# Mutations at the interface between an antibody Fv and a plasmid stabilization protein

The surface covered by the binder consisted of an exposed glycine-phenylalanine-proline loop and an adjoining helix bearing small, hydrophobic and basic side chains. It belonged to a plasmid stabilization protein from unclassified Bacteroidota. All structures and binding outcomes described here were computed, and none was measured in an assay.

Target sequence: MRIILRIKAQKSISDIAEYIENNGFPGTALSFIARIEKFTESLVIFPNKYPICRQQKFTKRSYRCAVFESDYIFVFKAVNNQLIIYNIIHSKRLK

Starting Fv, numbered sequentially along each chain: VH: QVQLLESGAVLARPGTSVKISCKASGFTSTNLAIHWVKQRPGQGLEWIGGNNLNSGKTMYDPKFQGRVTITADTSTSTVFMELSSLRSEDTAVYYCARQNATNFDYWGQGTLVTVSS VL: DIQMTQSPSSLSASVGDRVTITCKASQDISKFVSWYQQKPEKAPKSLIYYADNLEDGVPSRFSGSGSGTDYTLTISSLQPEDFATYYCLQLFDFPYTFGGGTKVEIK

Co-folded model of the target and the binder:
Amino acid sequence: MRIILRIKAQKSISDIAEYIENNGFPGTALSFIARIEKFTESLVIFPNKYPICRQQKFTKRSYRCAVFESDYIFVFKAVNNQLIIYNIIHSKRLK
Amino acid sequence: QVQLLESGAVLARPGTSVKISCKASGFTSTNLAIHWVKQRPGQGLEWIGGNNLNSGKTMYDPKFQGRVTITADTSTSTVFMELSSLRSEDTAVYYCARQNATNFDYWGQGTLVTVSS
Amino acid sequence: DIQMTQSPSSLSASVGDRVTITCKASQDISKFVSWYQQKPEKAPKSLIYYADNLEDGVPSRFSGSGSGTDYTLTISSLQPEDFATYYCLQLFDFPYTFGGGTKVEIK
Repeated sequence: MRIILRIKAQKSISDIAEYIENNGFPGTALSFIARIEKFTESLVIFPNKYPICRQQKFTKRSYRCAVFESDYIFVFKAVNNQLIIYNIIHSKRLK
Repeated sequence: QVQLLESGAVLARPGTSVKISCKASGFTSTNLAIHWVKQRPGQGLEWIGGNNLNSGKTMYDPKFQGRVTITADTSTSTVFMELSSLRSEDTAVYYCARQNATNFDYWGQGTLVTVSS
Repeated sequence: DIQMTQSPSSLSASVGDRVTITCKASQDISKFVSWYQQKPEKAPKSLIYYADNLEDGVPSRFSGSGSGTDYTLTISSLQPEDFATYYCLQLFDFPYTFGGGTKVEIK
């Protein structure tokens, strides 16, 4: 299954990594990216185990929400042999 | 020259506190993170916690949280570790170490703290 | 917390022997492991960083390898000055954790 990161997801990863680099310890942004990649690979295995997102803008397109490390939500969809990651959102910003 | 210089050995009584220091010199100021590592006599290395002097961020191993306070003085590039309610098992050498992205590349000489009964 | 299980806890070897020390992480740590040498009453010295990179000034008989959960420090031909205790450290996630150490003694 092919993994597709939408532009919003790419920007979100970059913004989170920059925040970690500026406010964390050396190398924690790099290890965070490594953990993101590992979690993304796990989504390919059984994408339907994750619930449909509750937010109307995501439910309309049947996007699923997966919690990552308690603080982040992957918004994604598995279709046409592709895992499409729409965004990665901090849980405090998700209504 | 790049170095970490720790404060001198301490003899303390149970139930008191000790504060030791680690002065960093010769490092660039862009990302200086200093960690504390405990080693009891004849035992292995144990991470206590650390401080990033640039951001002020502090992290602790949960085993030490509540008894250890790590602080820093950015004007002197000095990191401090205070350990309270001292017990005999706190007798150890305490190292400071600088973290780069993937390594503890520079180490202090170690500070012996002895807790007498 | 990520546990680092280091083995063996001690070993005896002769000068010229190949020595292998292992660290197993309780989860995938993506090569975020470093190796240290400590001689009695001295601070640890960095040997290997990011699993397989040799620190400047460290002899080429030292090497690191591994991925995922399993990591190895190798001394290809043991020398008298390699007589020390060796530690692995994971730098993948907090709290940072050391392996239990391996004391290398010369027969």

In the starting model, heavy Ala33, His35, Lys57 and Met59 gathered with light Phe94 around target Phe25, while heavy Asn52 and Gln99 hydrogen-bonded to the backbone of the same loop. The light chain also covered the helix, from target Leu30 to Lys38.

## Heavy N100W and light F32M

Heavy N100W with light F32M was predicted to impair binding. Light Phe32, in CDR-L1, had rested against target Leu30 and Ser31, whereas heavy Asn100, in CDR-H3, only grazed target Pro26. The variant could not be placed reliably, and either the lost light-chain ring or the added heavy-chain bulk could have been responsible.

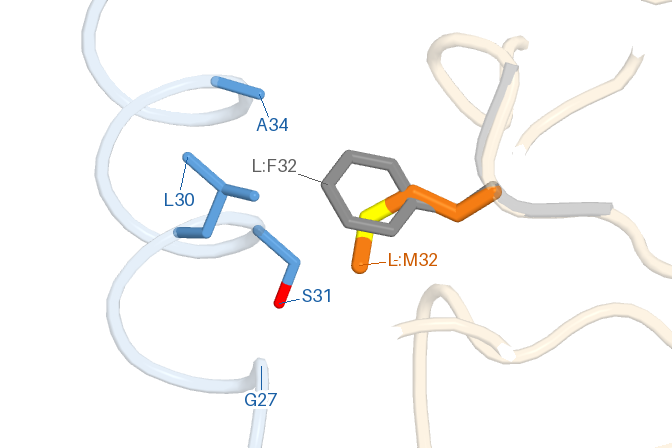
Light F32M laid onto the earlier design's pose, with the old side chain gray, the new one orange, and target Gly27, Leu30, Ser31 and Ala34 blue. These views use one predicted model apiece and draw its polar contacts as dashes; the discussion ignores those that don't recur across predictions.

## Light F32V

Alone, light F32V was predicted to bind more weakly than the start. No dependable structure emerged, but a short, branched valine probably could not cover target Leu30 and Ser31 as the broad phenyl ring had.

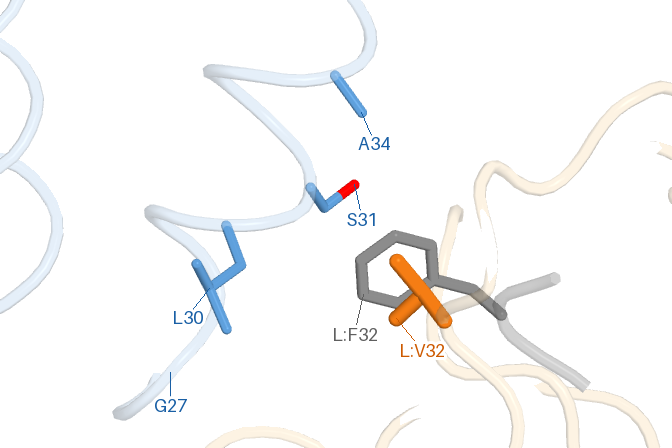
Light F32V beside target Gly27, Leu30, Ser31 and Ala34.

## Heavy S55D and light F32E

The predicted effect of heavy S55D with light F32E was negative. Heavy Ser55, in CDR-H2, had lain against target Asn23, so both mutations put carboxylates at positions facing uncharged residues. Shielding such charges from water is costly, although the variant's geometry was uncertain and the two effects could not be separated.

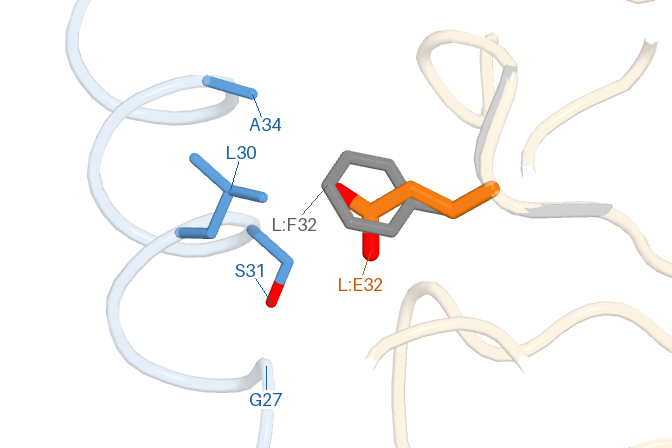
Light F32E laid onto the earlier design's pose, near target Leu30, Ser31 and Ala34.

## Light D28G and light F92S

Combining light D28G and F92S was predicted to impair binding. Light Asp28, in CDR-L1, had formed a salt bridge with target Lys38, which glycine cannot make. Light Phe92, in CDR-L3, had leaned on target Arg35 and hydrogen-bonded through its backbone to target Ser31. Serine could in principle keep that bond while offering less packing surface, but no trustworthy pose showed what survived.

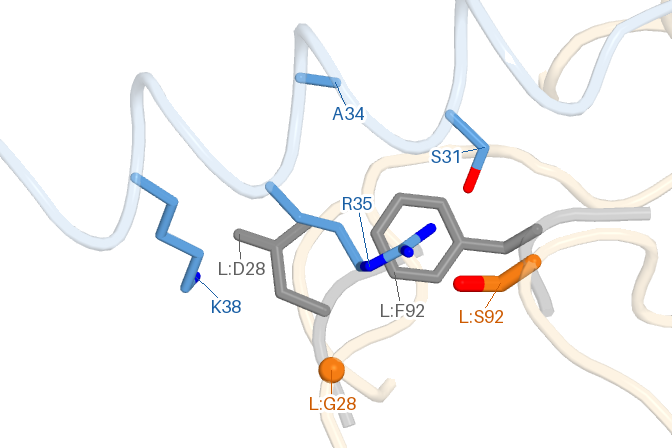
Light F92S and D28G with target Ser31, Ala34, Arg35 and Lys38.

## Heavy A101K and light F32E

The variant carrying heavy A101K and light F32E was predicted to bind more weakly. Heavy Ala101, in CDR-H3, had only brushed target Pro26 and Gly27, and the new contacts were unresolved. Removing the light-chain ring from the helix was again a plausible cause, though the long, charged lysine may have contributed.

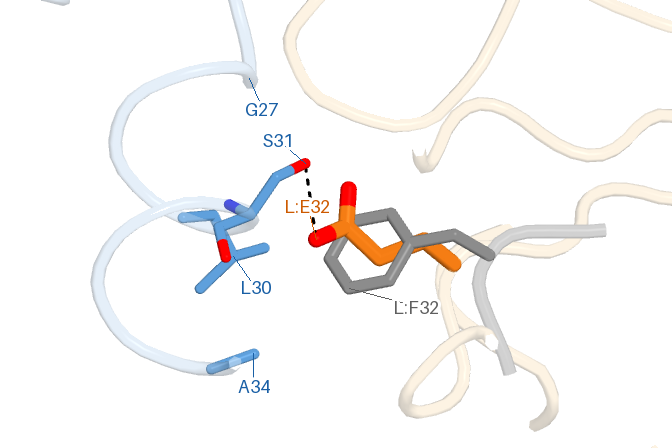
Light F32E near target Gly27, Leu30, Ser31 and Ala34.

## Heavy A33M

Heavy A33M had a negative predicted effect, leaving the starting design as the running best. This CDR-H1 alanine had fitted its methyl group against target Phe25 and Pro26. Methionine may have been too large for that space, an inference made without a reliable model of the variant.

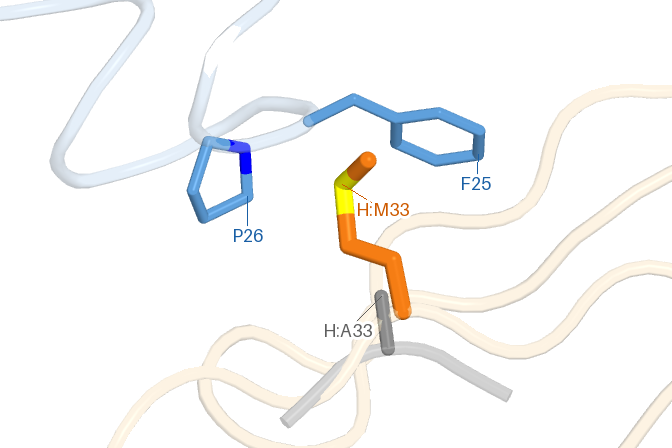
Heavy A33M with target Phe25 and Pro26.

## Light D93N

Light D93N was predicted to improve binding, and the variant became the running best. The CDR-L3 aspartate had scarcely reached target Arg35, whereas asparagine lay against it and hydrogen-bonded to target Glu69. Light Phe92 also gained contact with target Ala34. Despite the nearby arginine, a neutral amide seemed to suit this site, probably because it could donate a hydrogen bond to a glutamate that aspartate would repel.

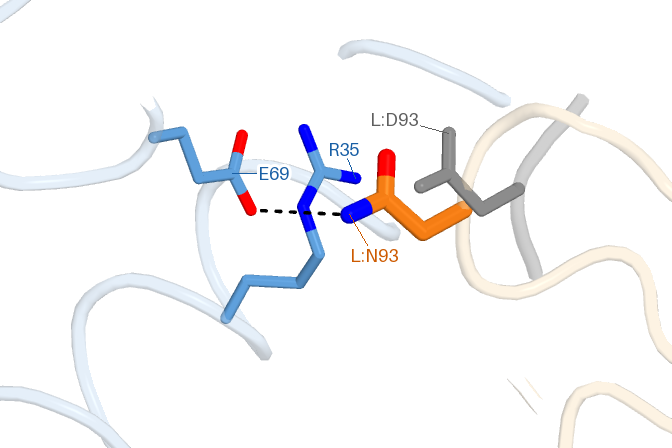
Light D93N with target Arg35 and Glu69.

## Heavy S55D

Added alone to the new running best, heavy S55D was predicted to impair binding. In that design, the serine both touched target Asn23 and hydrogen-bonded to its backbone. The aspartate's position was uncertain, but its charge and lack of a hydroxyl donor could explain the loss.

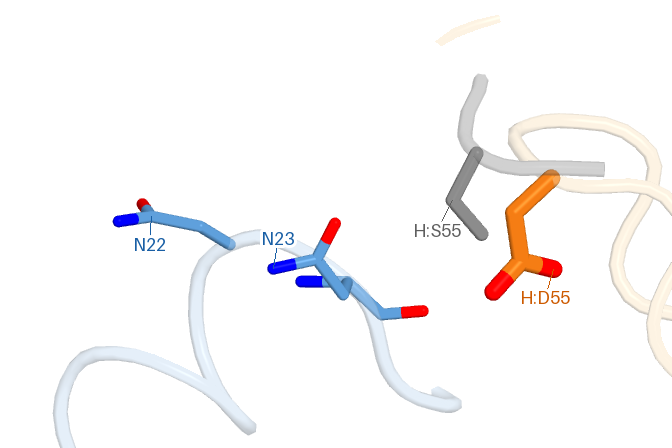
Heavy S55D beside target Asn22 and Asn23.

## Light N93Y

Light N93Y left predicted binding essentially unchanged and was not kept. Tyrosine lay against target Arg35 and Glu69 but lacked the asparagine's hydrogen bond to the glutamate. Broader packing may have offset the lost polar contact.

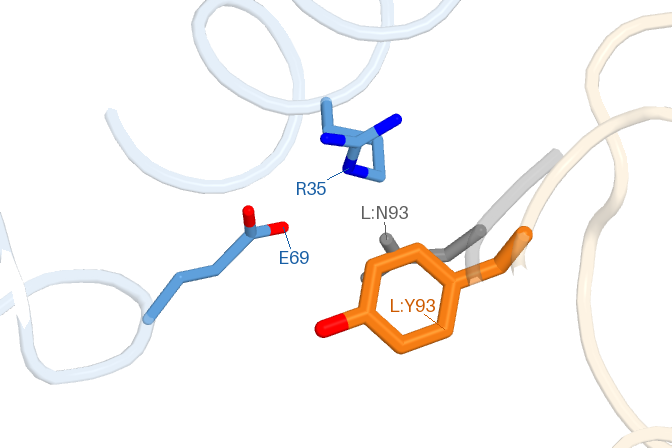
Light N93Y with target Arg35 and Glu69.

## Heavy N31W and light N93Y

With heavy N31W and light N93Y together, the Fv was predicted to bind far more weakly. Heavy Asn31, in CDR-H1, had made only marginal contact with target Pro26 in the running best, and the variant yielded no credible pose. Because light N93Y alone had been neutral, the tryptophan was the likelier cause, perhaps through crowding of the target loop.

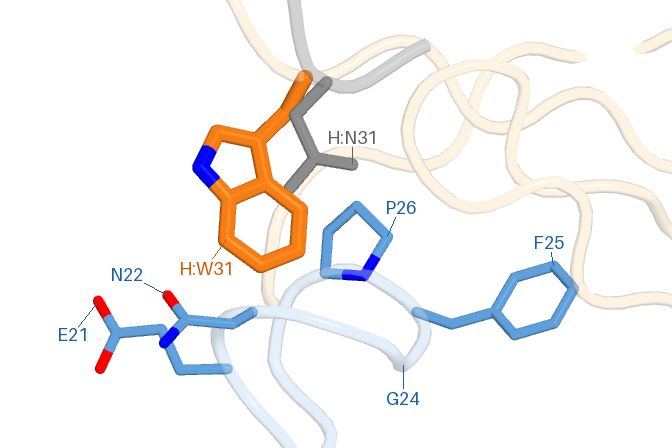
Heavy N31W near target Glu21, Asn22, Gly24, Phe25 and Pro26.

## Light F32T

The predicted effect of light F32T was strongly negative. Although its contacts could not be established, a small, polar threonine was unlikely to replace the ring against target Leu30 and Ser31. Together with the valine result, this suggested that the helix favored a large, flat partner here.

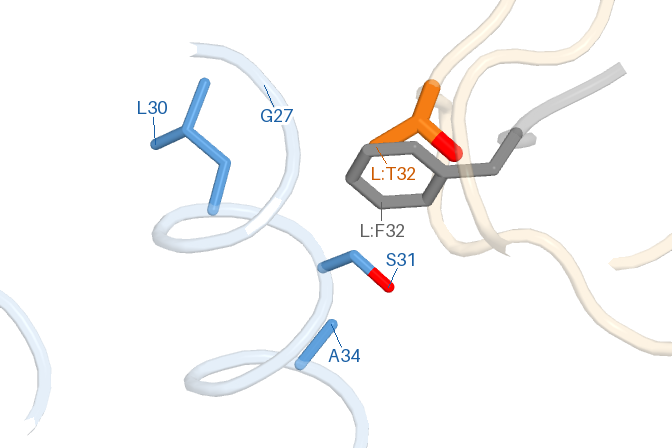
Light F32T with target Gly27, Leu30, Ser31 and Ala34.

## Light D28M

Light D28M was predicted to impair binding. Methionine could not be positioned with confidence, but being uncharged it could not preserve the aspartate's salt bridge to target Lys38. This single mutation supported a role for the charge pair that the earlier glycine variant had not isolated.

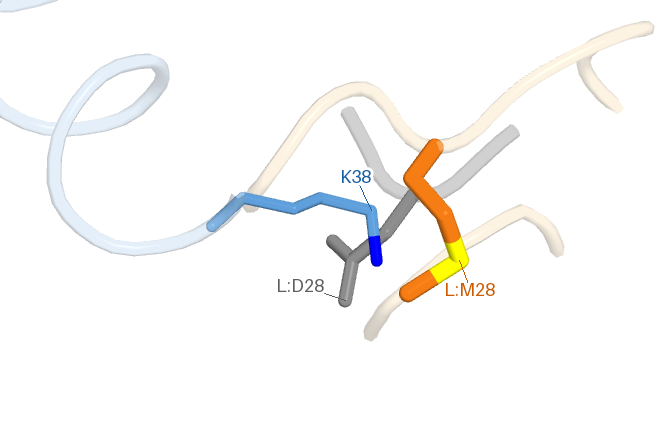
Light D28M beside target Lys38.

## Heavy N51L and light N93Y

Heavy N51L with light N93Y made no appreciable difference to predicted binding, and neither was retained. At heavy position 51, in CDR-H2, leucine merely skimmed target Phe25, as asparagine had. The tyrosine again traded a hydrogen bond to target Glu69 for packing. Elsewhere, heavy Asn31 gained a hydrogen bond to the backbone of target Glu21, while light Phe92 lost contact with target Ala34.

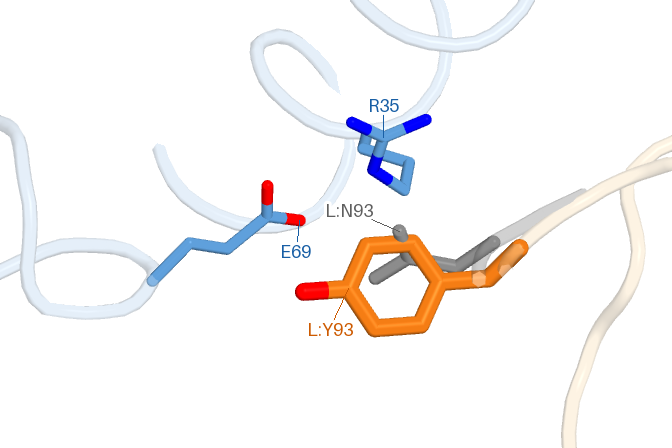
Light N93Y near target Arg35 and Glu69.

## Heavy K57F and light S30A

The variant with heavy K57F and light S30A was predicted to bind more tightly, and both mutations joined light D93N in the running best. Heavy Lys57, in CDR-H2, had touched target Phe25, whereas phenylalanine covered target Gly24 as well. Light position 30, in CDR-L1, stayed at the fringe of target Ala34 and Lys38. Light Phe32 gained contact with target Ala34, and light Phe94 lost contact with target Thr28. An aromatic ring suits the exposed backbone of a glycine and a neighboring phenyl group, making the heavy mutation a plausible explanation, but neither mutation was tested alone.

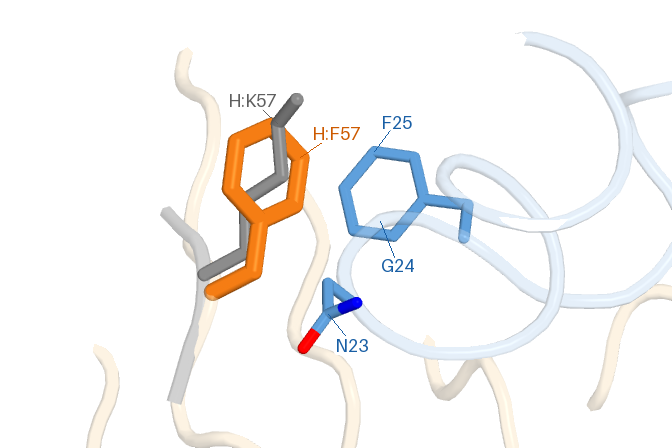
Heavy K57F with target Asn23, Gly24 and Phe25.

## Heavy Q99N

Heavy Q99N had a positive predicted effect and was carried forward. The CDR-H3 glutamine had hydrogen-bonded to target Pro26 at the start, but in the running best it only grazed target Pro26 and Thr28. Asparagine restored both the bond to the proline's backbone and the packing against it, suggesting that a shorter side chain placed the amide better. Meanwhile, heavy Asn31 lost contact with target Pro26, and heavy Ala33 with target Phe25.

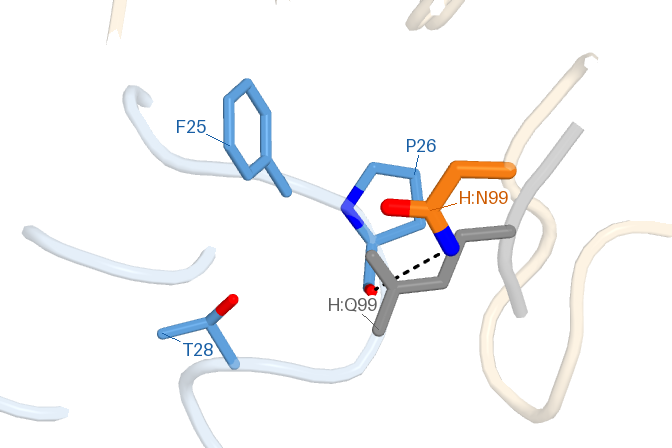
Heavy Q99N with target Phe25, Pro26 and Thr28.

## Heavy K57F and Q99N with light S30A and D93N

The best design overall combined heavy K57F and Q99N with light S30A and D93N. It was predicted to bind far more tightly than the start, with moderate confidence in the modelled interface.

Final Fv: VH: QVQLLESGAVLARPGTSVKISCKASGFTSTNLAIHWVKQRPGQGLEWIGGNNLNSGFTMYDPKFQGRVTITADTSTSTVFMELSSLRSEDTAVYYCARNNATNFDYWGQGTLVTVSS VL: DIQMTQSPSSLSASVGDRVTITCKASQDIAKFVSWYQQKPEKAPKSLIYYADNLEDGVPSRFSGSGSGTDYTLTISSLQPEDFATYYCLQLFNFPYTFGGGTKVEIK

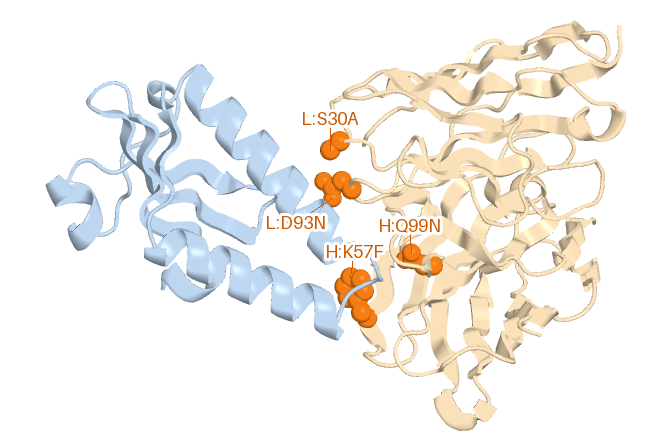
The whole final complex, with the target pale blue, the binder pale orange, and side chains that differ from the start as orange spheres.

## What the predictions favored

At the target loop, the predictions favored hydrophobic enclosure combined with short polar side chains that reached the backbone. Heavy His35, Phe57 and Met59 and light Phe94 surrounded target Phe25, and the small heavy Ala33 met target Pro26. Heavy Ser55, Asn52 and Asn99 bonded to the backbones of target Asn23, Gly24 and Pro26, respectively. Heavy His35, Asn52 and Met59 and light Phe94 were never mutated, so their importance rested on modelled contacts alone.

Along the helix, the predictions favored an aromatic ring at light 32 against target Leu30, Ser31 and Ala34, and an acid at light 28 opposite target Lys38. Light Phe92 supplied packing and backbone hydrogen bonds. At light 93, near target Arg35 and Glu69, uncharged asparagine and tyrosine served about equally well.

The changes to avoid, on these predictions, were replacing the ring at light 32, removing the charge at light 28, placing aspartate at heavy 55 or light 93, and adding bulk at heavy 33 or, probably, heavy 31.